# Mutational analysis of a minibinder against a clostridial GDSL-type esterase

The target is a GDSL-type esterase/lipase family protein from Clostridia, or possibly one domain of it. Its binding site comprises a largely hydrophobic strand near the N-terminus and the surrounding helices and loops. The starting design, a 91-residue minibinder, meets this site with helices 1 and 2, strand 3 and several loop residues.

Target sequence: MEMHNPIDLLIVMLGTNDCKTRYNASAGTIAKGLAQVIQKARKNVSQPFNLLVISPIHLDEGVGDPGFDPEFDEKSVEVSKKLAEEYHKVALLHHAAFLDASAFASPSTTDREHLDAAGHAALANAIYEKVIDMQKELEKAV

Starting binder sequence: MSAALDALDEILDSQEPLGPNEASVSQFDERGELLLRRTVPLPPAAPDDRAAHRESTRRIAALIAQVGLDAYARHGPRADEFIVVVPIERR

Co-folded model of the target and the binder:
Amino acid sequence: MEMHNPIDLLIVMLGTNDCKTRYNASAGTIAKGLAQVIQKARKNVSQPFNLLVISPIHLDEGVGDPGFDPEFDEKSVEVSKKLAEEYHKVALLHHAAFLDASAFASPSTTDREHLDAAGHAALANAIYEKVIDMQKELEKAV
Amino acid sequence: MSAALDALDEILDSQEPLGPNEASVSQFDERGELLLRRTVPLPPAAPDDRAAHRESTRRIAALIAQVGLDAYARHGPRADEFIVVVPIERR
């Protein structure tokens, strides 16, 4: 039986929800989870593909305040700020490109946790520029 | 990250793969439940056709923005986690 998954590029942005207090996870532990996602994708796809890993935005300092999201606390905010460094290490180890979403967007003032409309647009533009740069680098590596 | 692994399984194990030259964006909640999935056709491109590759990248970025905005409008600010699959382009 032949399995065929013709993928050229995979882009993943994951990890905000792993910062929740109940998981009690360090940024390093969350990044190991990301590595598992990468390994699973590489195992299931029959040919090499390009990968872009995106570390999520930071949680707002007040995300756990009354009226917002009690599933997060100050430790969650600290973890969210460390994800970029740990995700970058994972990306390097697994030969993936890396983009830090927190450089381009901040959490919505509405929920202090997620992108608002402007944030989604800003991130999409950052991804556009990153993928263009990735294509240029592939051309040079030949 | 358990929810992300389950979502990736669903995407990669699907018996209904993307059509040739179609990219997809899948937006998920914290439980790995699919909020929204959309696809966009990409132009066929030779490896050295820079204009076609730029257009493909523009369409992918536009789709990411569209899916994020639509998921946000429908479900509120829970639509930050996503996976994008870009198939190998055929000549």

All structures, and all judgments of whether a mutation strengthens, weakens or preserves binding, are computed rather than measured. Each mutant is made from, and compared with, the best design so far, termed the parent sequence.

## M1L

Binder Met1 lies against target Leu14, Asp18, Gly33, Leu34 and Val37, and its backbone hydrogen-bonds to Asp18. With M1L, the binder is predicted to hold the target less avidly. Leucine keeps the hydrophobic neighbours but loses Asp18, while binder Leu69 loses target His120. The longer, unbranched methionine may seat the terminus better, and it is retained.

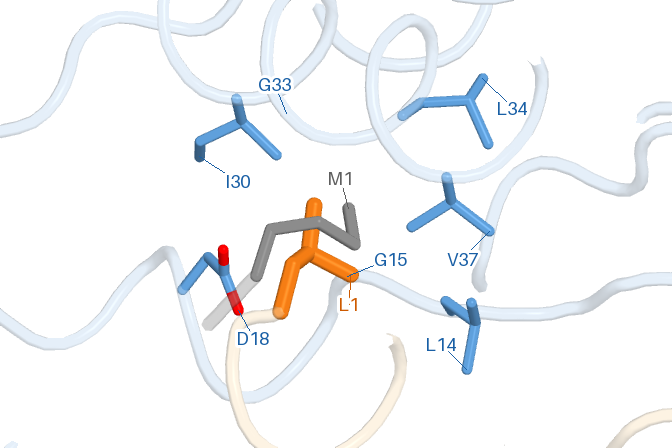
M1L beside target Leu14, Asp18, Leu34 and Val37, with the old side chain in gray, the new one in orange and target residues in blue. Dashes in these pictures mark polar contacts in a single prediction; the text goes by what most predictions agree on, which may be fewer bonds.

## V86W

Val86, in binder strand 3, pairs its backbone with target Asp8 and Leu9 and rests against Leu9. Versus the parent sequence, V86W is expected to bind about equally well. Tryptophan preserves the Leu9 interactions, although the Asp8 bond and that between binder Ile88 and target Pro6 disappear. The position appears to accept bulk without profiting from it.

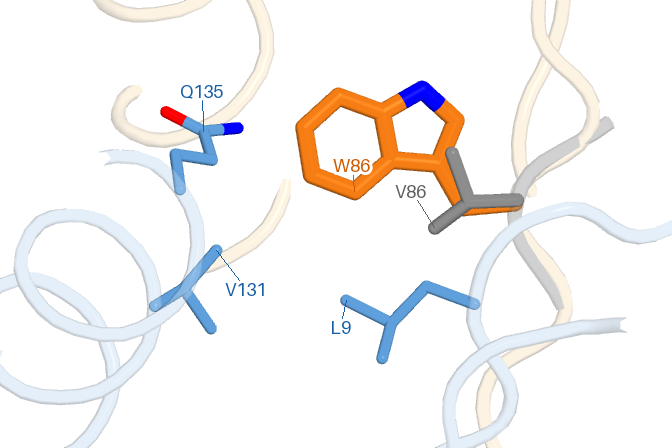
V86W with target Leu9, Val131 and Gln135.

## L69A

Leu69, in binder helix 2, contacts target Ala117 and His120. Predicted affinity for the L69A mutant stays about the same. Alanine reaches only Ala117, but the backbone of binder Gly68 now hydrogen-bonds to His120, possibly offsetting the lost packing.

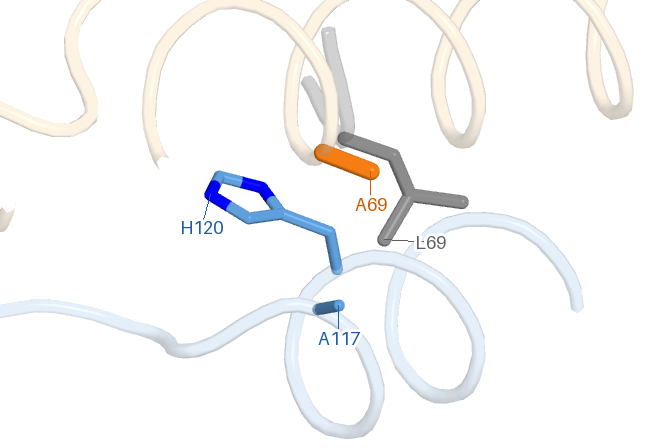
L69A with target Ala117 and His120.

## T57M

Thr57, also in binder helix 2, sits against target Tyr128, Val131 and Ile132 and hydrogen-bonds to Gln135. T57M is likely a setback for predicted binding. Methionine maintains the packing but loses the hydrogen bond, and new contacts elsewhere do not compensate. This suggests that a compact side chain with a hydroxyl suits the polar rim of this hydrophobic patch.

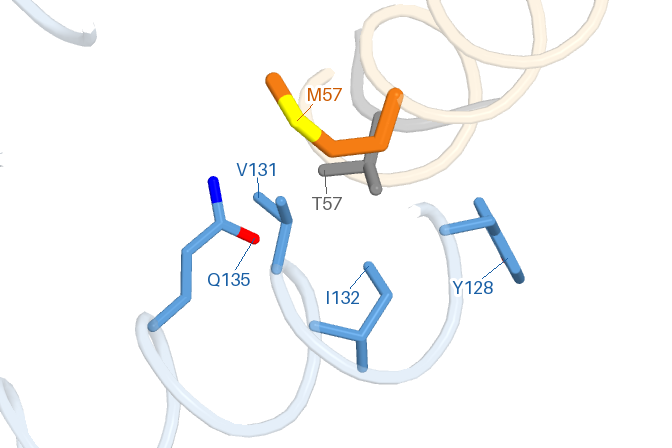
T57M with target Tyr128, Val131, Ile132 and Gln135.

## R50N

Arg50, in binder helix 2, only grazes target Lys136 and Glu139. Checked in silico, R50N looks neutral. Asparagine remains marginally in touch with Glu139, so the positive charge probably contributes little in this pose.

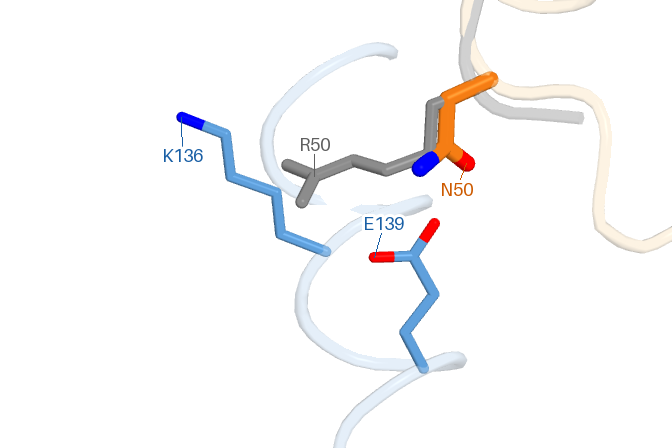
R50N with target Lys136 and Glu139.

## D80N

Binder loop residue Asp80 contacts target His114 and Leu115 and hydrogen-bonds to the Leu115 backbone. The prediction for D80N is that binding is flat. Asparagine stays against His114 and bonds instead to the backbone of target Glu113. An amide can donate hydrogen bonds as well as accept them, which may permit an even exchange.

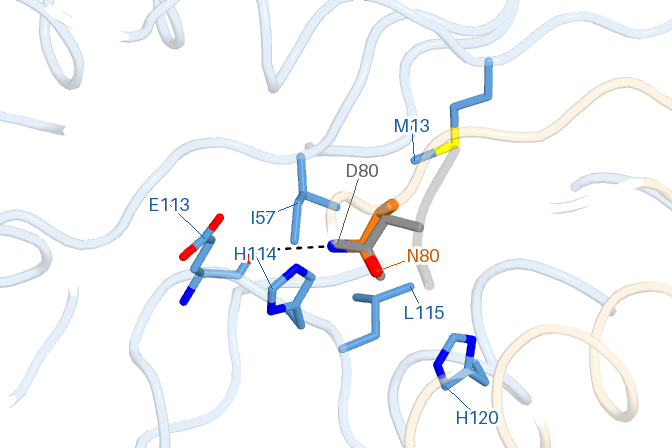
D80N with target Glu113, His114, Leu115 and His120.

## V86P

Binder Val86, paired with target Asp8 and Leu9, here becomes proline. With V86P, the modelled binder may well engage the target just as before. Proline, which has no backbone NH, gives up the pairing but lies against target Asp8, Leu9 and Leu10. Gains elsewhere, including binder Ile88 against target Val45, may balance this loss and reduced packing by binder Phe82 and Val85.

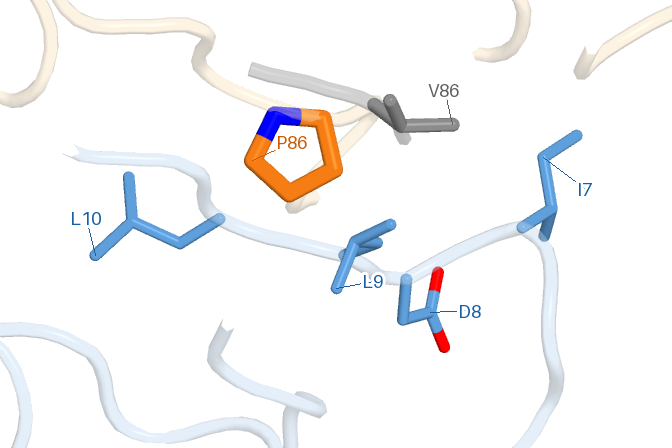
V86P with target Ile7, Asp8, Leu9 and Leu10.

## L8I, F82R and V86Y

Leu8, in binder helix 1, touches target Val37 and Ala41. In strand 3, Phe82 pairs with target Met13 and nestles among Met13, Ile54, Leu123 and Ile127, while Val86 pairs with target Asp8 and Leu9. Versus the parent sequence, the L8I/F82R/V86Y mutant is predicted to bind about equally well.

The pose shifts: Ile8 adds target Lys40, Arg82 contacts only target Leu14, and Tyr86 scarcely reaches Leu9. New interactions, such as a salt bridge from binder Glu30 to target Arg22, may make up for the lost strand contacts.

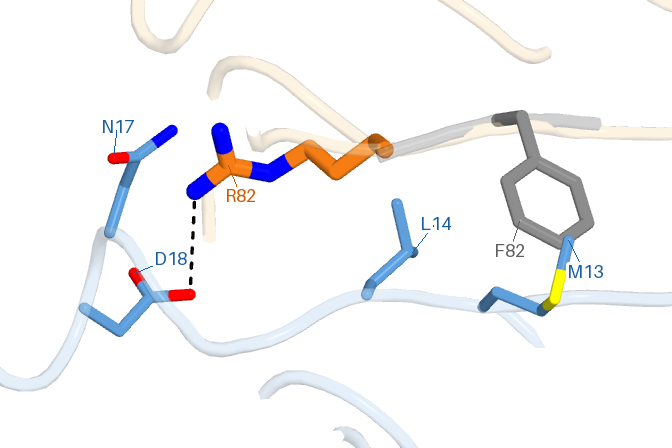
F82R with target Met13, Leu14, Asn17 and Asp18, the old binder superimposed on the new pose.

## D9E, R54Y and I64V

Asp9, in binder helix 1, forms a salt bridge with target Lys40. In helix 2, Arg54 brushes target Tyr128 and Ile132, and Ile64 contacts target Ile127. Predicted affinity for the D9E/R54Y/I64V mutant falls sharply. Yet Glu9 keeps the salt bridge, Tyr54 rests on Ile132 and Val64 still meets Ile127. Binder Phe82 loses Ile127, but the contacts do not explain so large a drop, and no single mutation can be blamed.

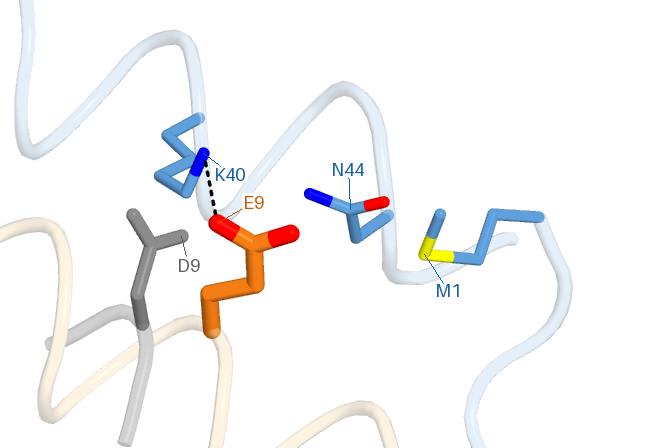
D9E with target Met1, Lys40 and Asn44.

## L12P, G68A and P77L

Leu12, in binder helix 1, contacts target Ile7, Ala41, Asn44 and Val45. Gly68, in helix 2, just reaches target His120, and loop residue Pro77 touches target Asp111 and His114, with a backbone hydrogen bond to the latter. Together, L12P, G68A and P77L are likely an improvement in computed binding, and this mutant becomes the parent sequence.

Ala68 now lies against His120, whereas Pro12 and Leu77 make no persistent target contact. Binder Arg58 gains target Tyr128, and the backbone of binder Arg78 takes over the bond to His114. Alanine may help by adding a methyl group and stabilizing the helix, but its effect is not isolated.

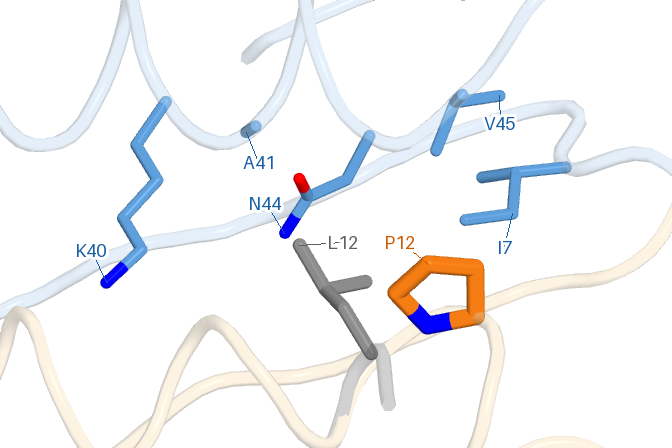
L12P with target Ile7, Ala41, Asn44 and Val45.

## E30A, T57V and V84A

In the new parent sequence, binder loop residue Glu30 forms a salt bridge with target Lys20, near the like-charged target Glu71. Binder Thr57 hydrogen-bonds to target Gln135, and Val84, in strand 3, pairs with and touches target Ile11. Checked in silico, E30A/T57V/V84A looks like a severe downgrade.

Ala84 keeps its interactions, but Ala30 loses the salt bridge and Val57 the hydrogen bond; a bridge from binder Arg50 to target Glu139 also disappears. Lost polar interactions are a plausible cause, consistent with T57M, though the contributions cannot be separated.

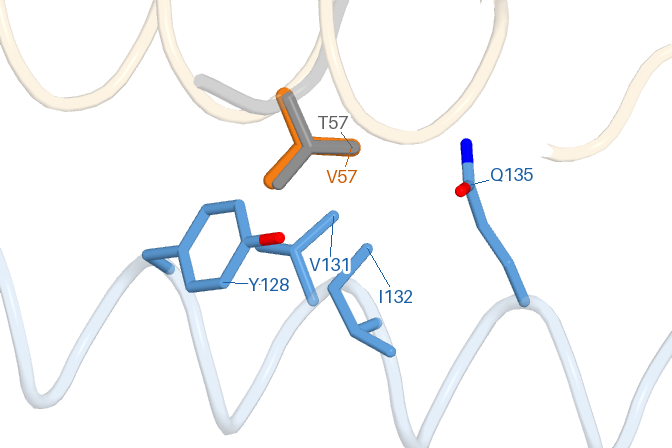
T57V with target Tyr128, Val131, Ile132 and Gln135.

## R90K

Arg90, in the binder's C-terminal loop, lightly touches target Pro6. The computed verdict on R90K is that binding is essentially unchanged. Lysine preserves the charge and finds no stable partner, as might be expected at the periphery.

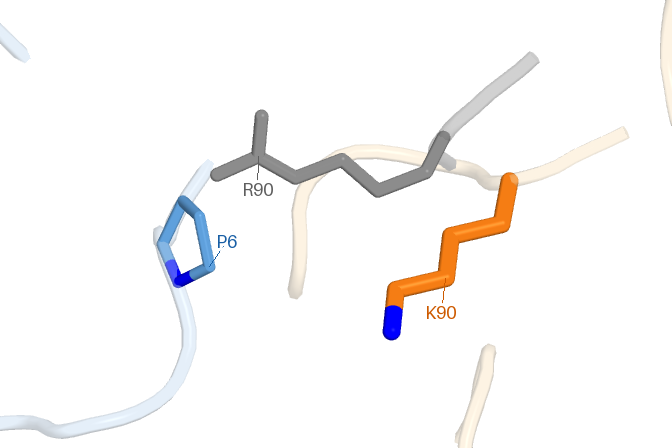
R90K with target Pro6.

## P87N

Pro87, in binder strand 3, skims target Asn5 through Asp8. With P87N, the binder is expected to bind more avidly, and the mutation joins the parent sequence. Asparagine contacts target Pro6 and hydrogen-bonds to the Pro6 and Ile7 backbone. The pose shifts, adding hydrogen bonds from binder Asp9 to target Asn44 and from binder Glu30 to target Asn17, while the Lys20 salt bridge is lost. Removing the rigid proline may let the interface settle more favorably.

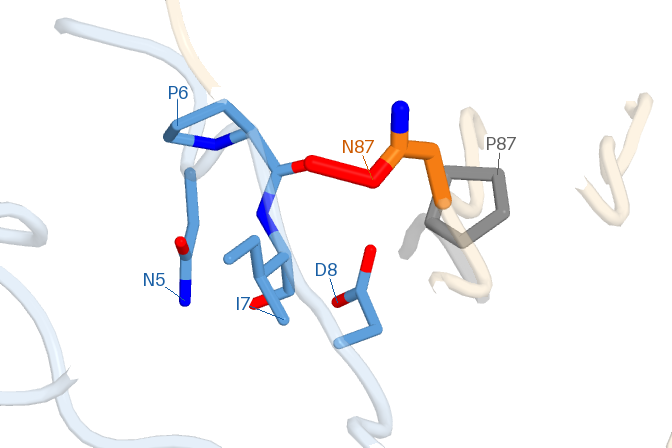
P87N with target Asn5, Pro6, Ile7 and Asp8.

## R50H, Y72K and N87R

In binder helix 2, Arg50 grazes target Glu139, and Tyr72 covers target Asp116, Ala117 and His120. Binder Asn87 bonds to the target backbone at Pro6 and Ile7. Versus the parent sequence, R50H/Y72K/N87R is modelled to bind about equally well.

His50 has no lasting contact, Lys72 keeps His120 and bonds to the target Leu115 backbone, and Arg87 simply rests on Pro6. Unless the other mutations compensate, the benefit of P87N may owe more to removing proline than to asparagine's hydrogen bonds.

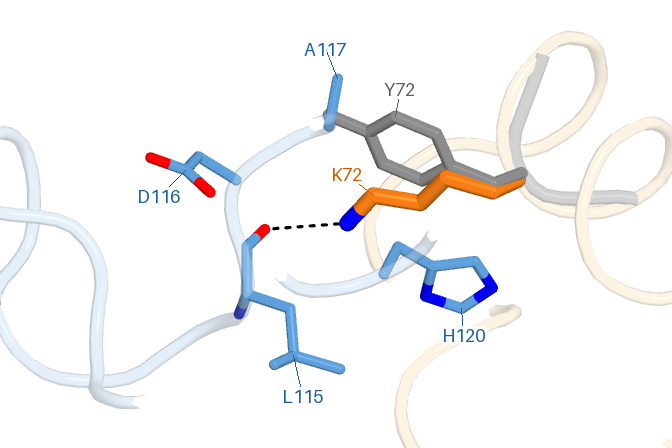
Y72K with target Leu115, Asp116, Ala117 and His120.

## E89A

Glu89, at the end of binder strand 3, has no regular partner on the target. Predicted affinity for the E89A mutant stays about level. Alanine is similarly unengaged, and a new salt bridge from binder Arg90 to target Asp8 brings no evident benefit.

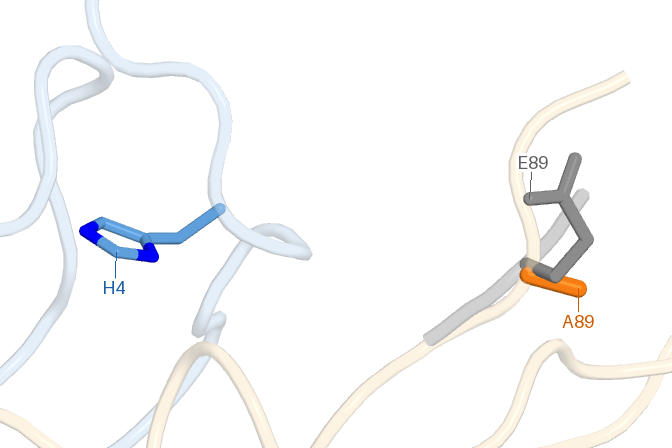
E89A with target His4.

## F82N

Binder Phe82 pairs with target Met13 and now contacts Met13, Ile54 and Leu123. F82N is likely neutral for predicted binding. Asparagine retains only the backbone pairing. Together with the mutant containing F82R, this suggests that the aromatic ring is dispensable despite its hydrophobic surroundings.

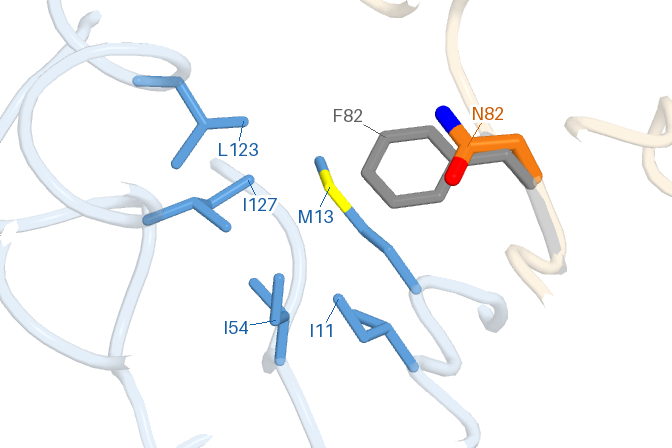
F82N with target Met13, Ile54, Leu123 and Ile127.

## L77F

Binder loop residue Leu77 rests against target His114 in the current pose. Checked in silico, L77F appears to make little difference. Phenylalanine meets the same histidine while binder Phe82 loses target Leu123, so the larger ring seems to offer nothing beyond leucine.

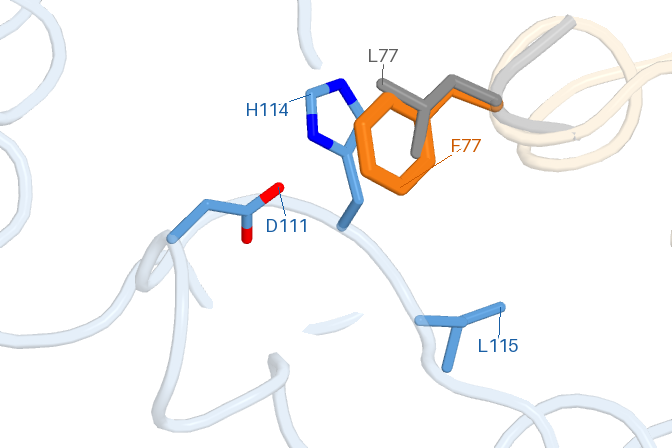
L77F with target Asp111, His114 and Leu115.

## P12L

Pro12, in binder helix 1, makes only glancing contact with target Pro6 and Asn44. The prediction for P12L, which restores the starting residue, is that binding is up, and the mutant becomes the parent sequence. Leucine reaches target His4, Ala41 and Val45, and probably both fills this surface and suits a helix better than proline. The earlier triple mutant may therefore have improved in spite of L12P.

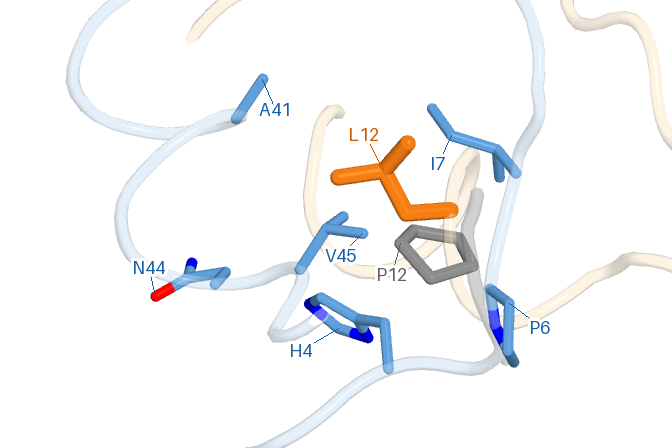
P12L with target His4, Ala41, Asn44 and Val45.

## A62D

Ala62, in binder helix 2, touches target Tyr128. With A62D, the modelled binder may well bind just as before. Aspartate keeps this contact, perhaps with its charge toward solvent, and the mutation is not carried forward.

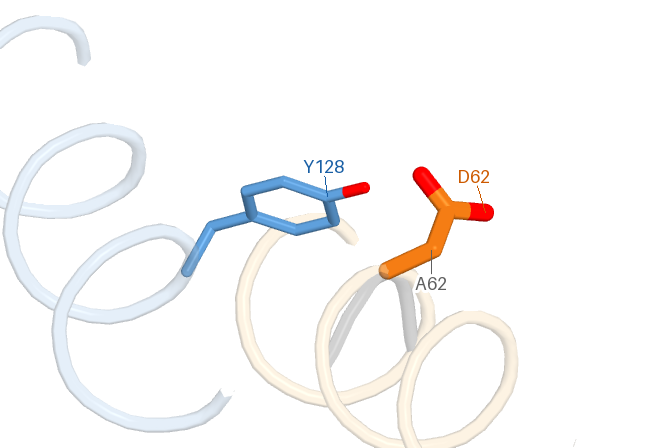
A62D with target Tyr128.

## The final design and the target's preferences

The best design is the one obtained with P12L. It differs from the start by G68A, P77L and P87N, and is predicted to bind far better, through a confidently modelled interface.

Final binder sequence: MSAALDALDEILDSQEPLGPNEASVSQFDERGELLLRRTVPLPPAAPDDRAAHRESTRRIAALIAQVALDAYARHGLRADEFIVVVNIERR

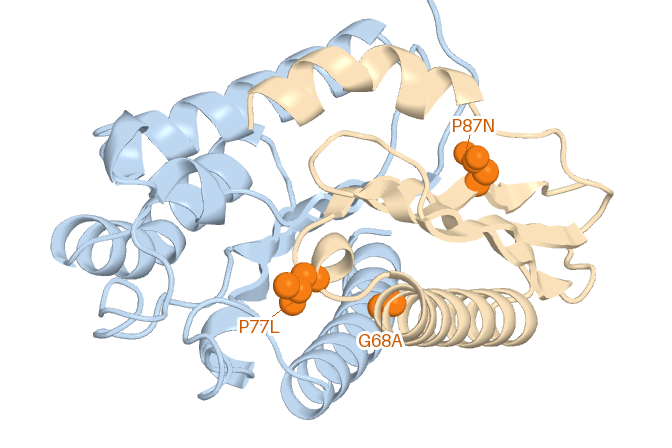
The final complex, with the target in pale blue, the binder in pale orange and side chains that differ from the start as orange spheres.

At the binder's N-terminus and along helix 1, the predictions favor hydrophobic side chains facing the target helix around Val37 and Ala41. Methionine is preferred to leucine at position 1, and leucine to proline at 12. Binder Leu5 and Leu8 complete this face, and Asp9 forms a salt bridge with target Lys40. In helix 2, the predictions favor threonine at 57, which combines hydrophobic packing with a hydrogen bond to target Gln135. Ala68 and loop residue Leu77 are supported only jointly.

Binder strand 3 pairs with the target through positions 82, 84 and 86. Positions 82 and 86 tolerate very different side chains, whereas 87 favors asparagine over proline and may also accept arginine. The single substitutions at 50, 62, 69, 80, 89 and 90 make little difference. The predictions argue against proline at 12 or 87, leucine at 1 and loss of the hydroxyl at 57, and most strongly against the combinations D9E/R54Y/I64V and E30A/T57V/V84A.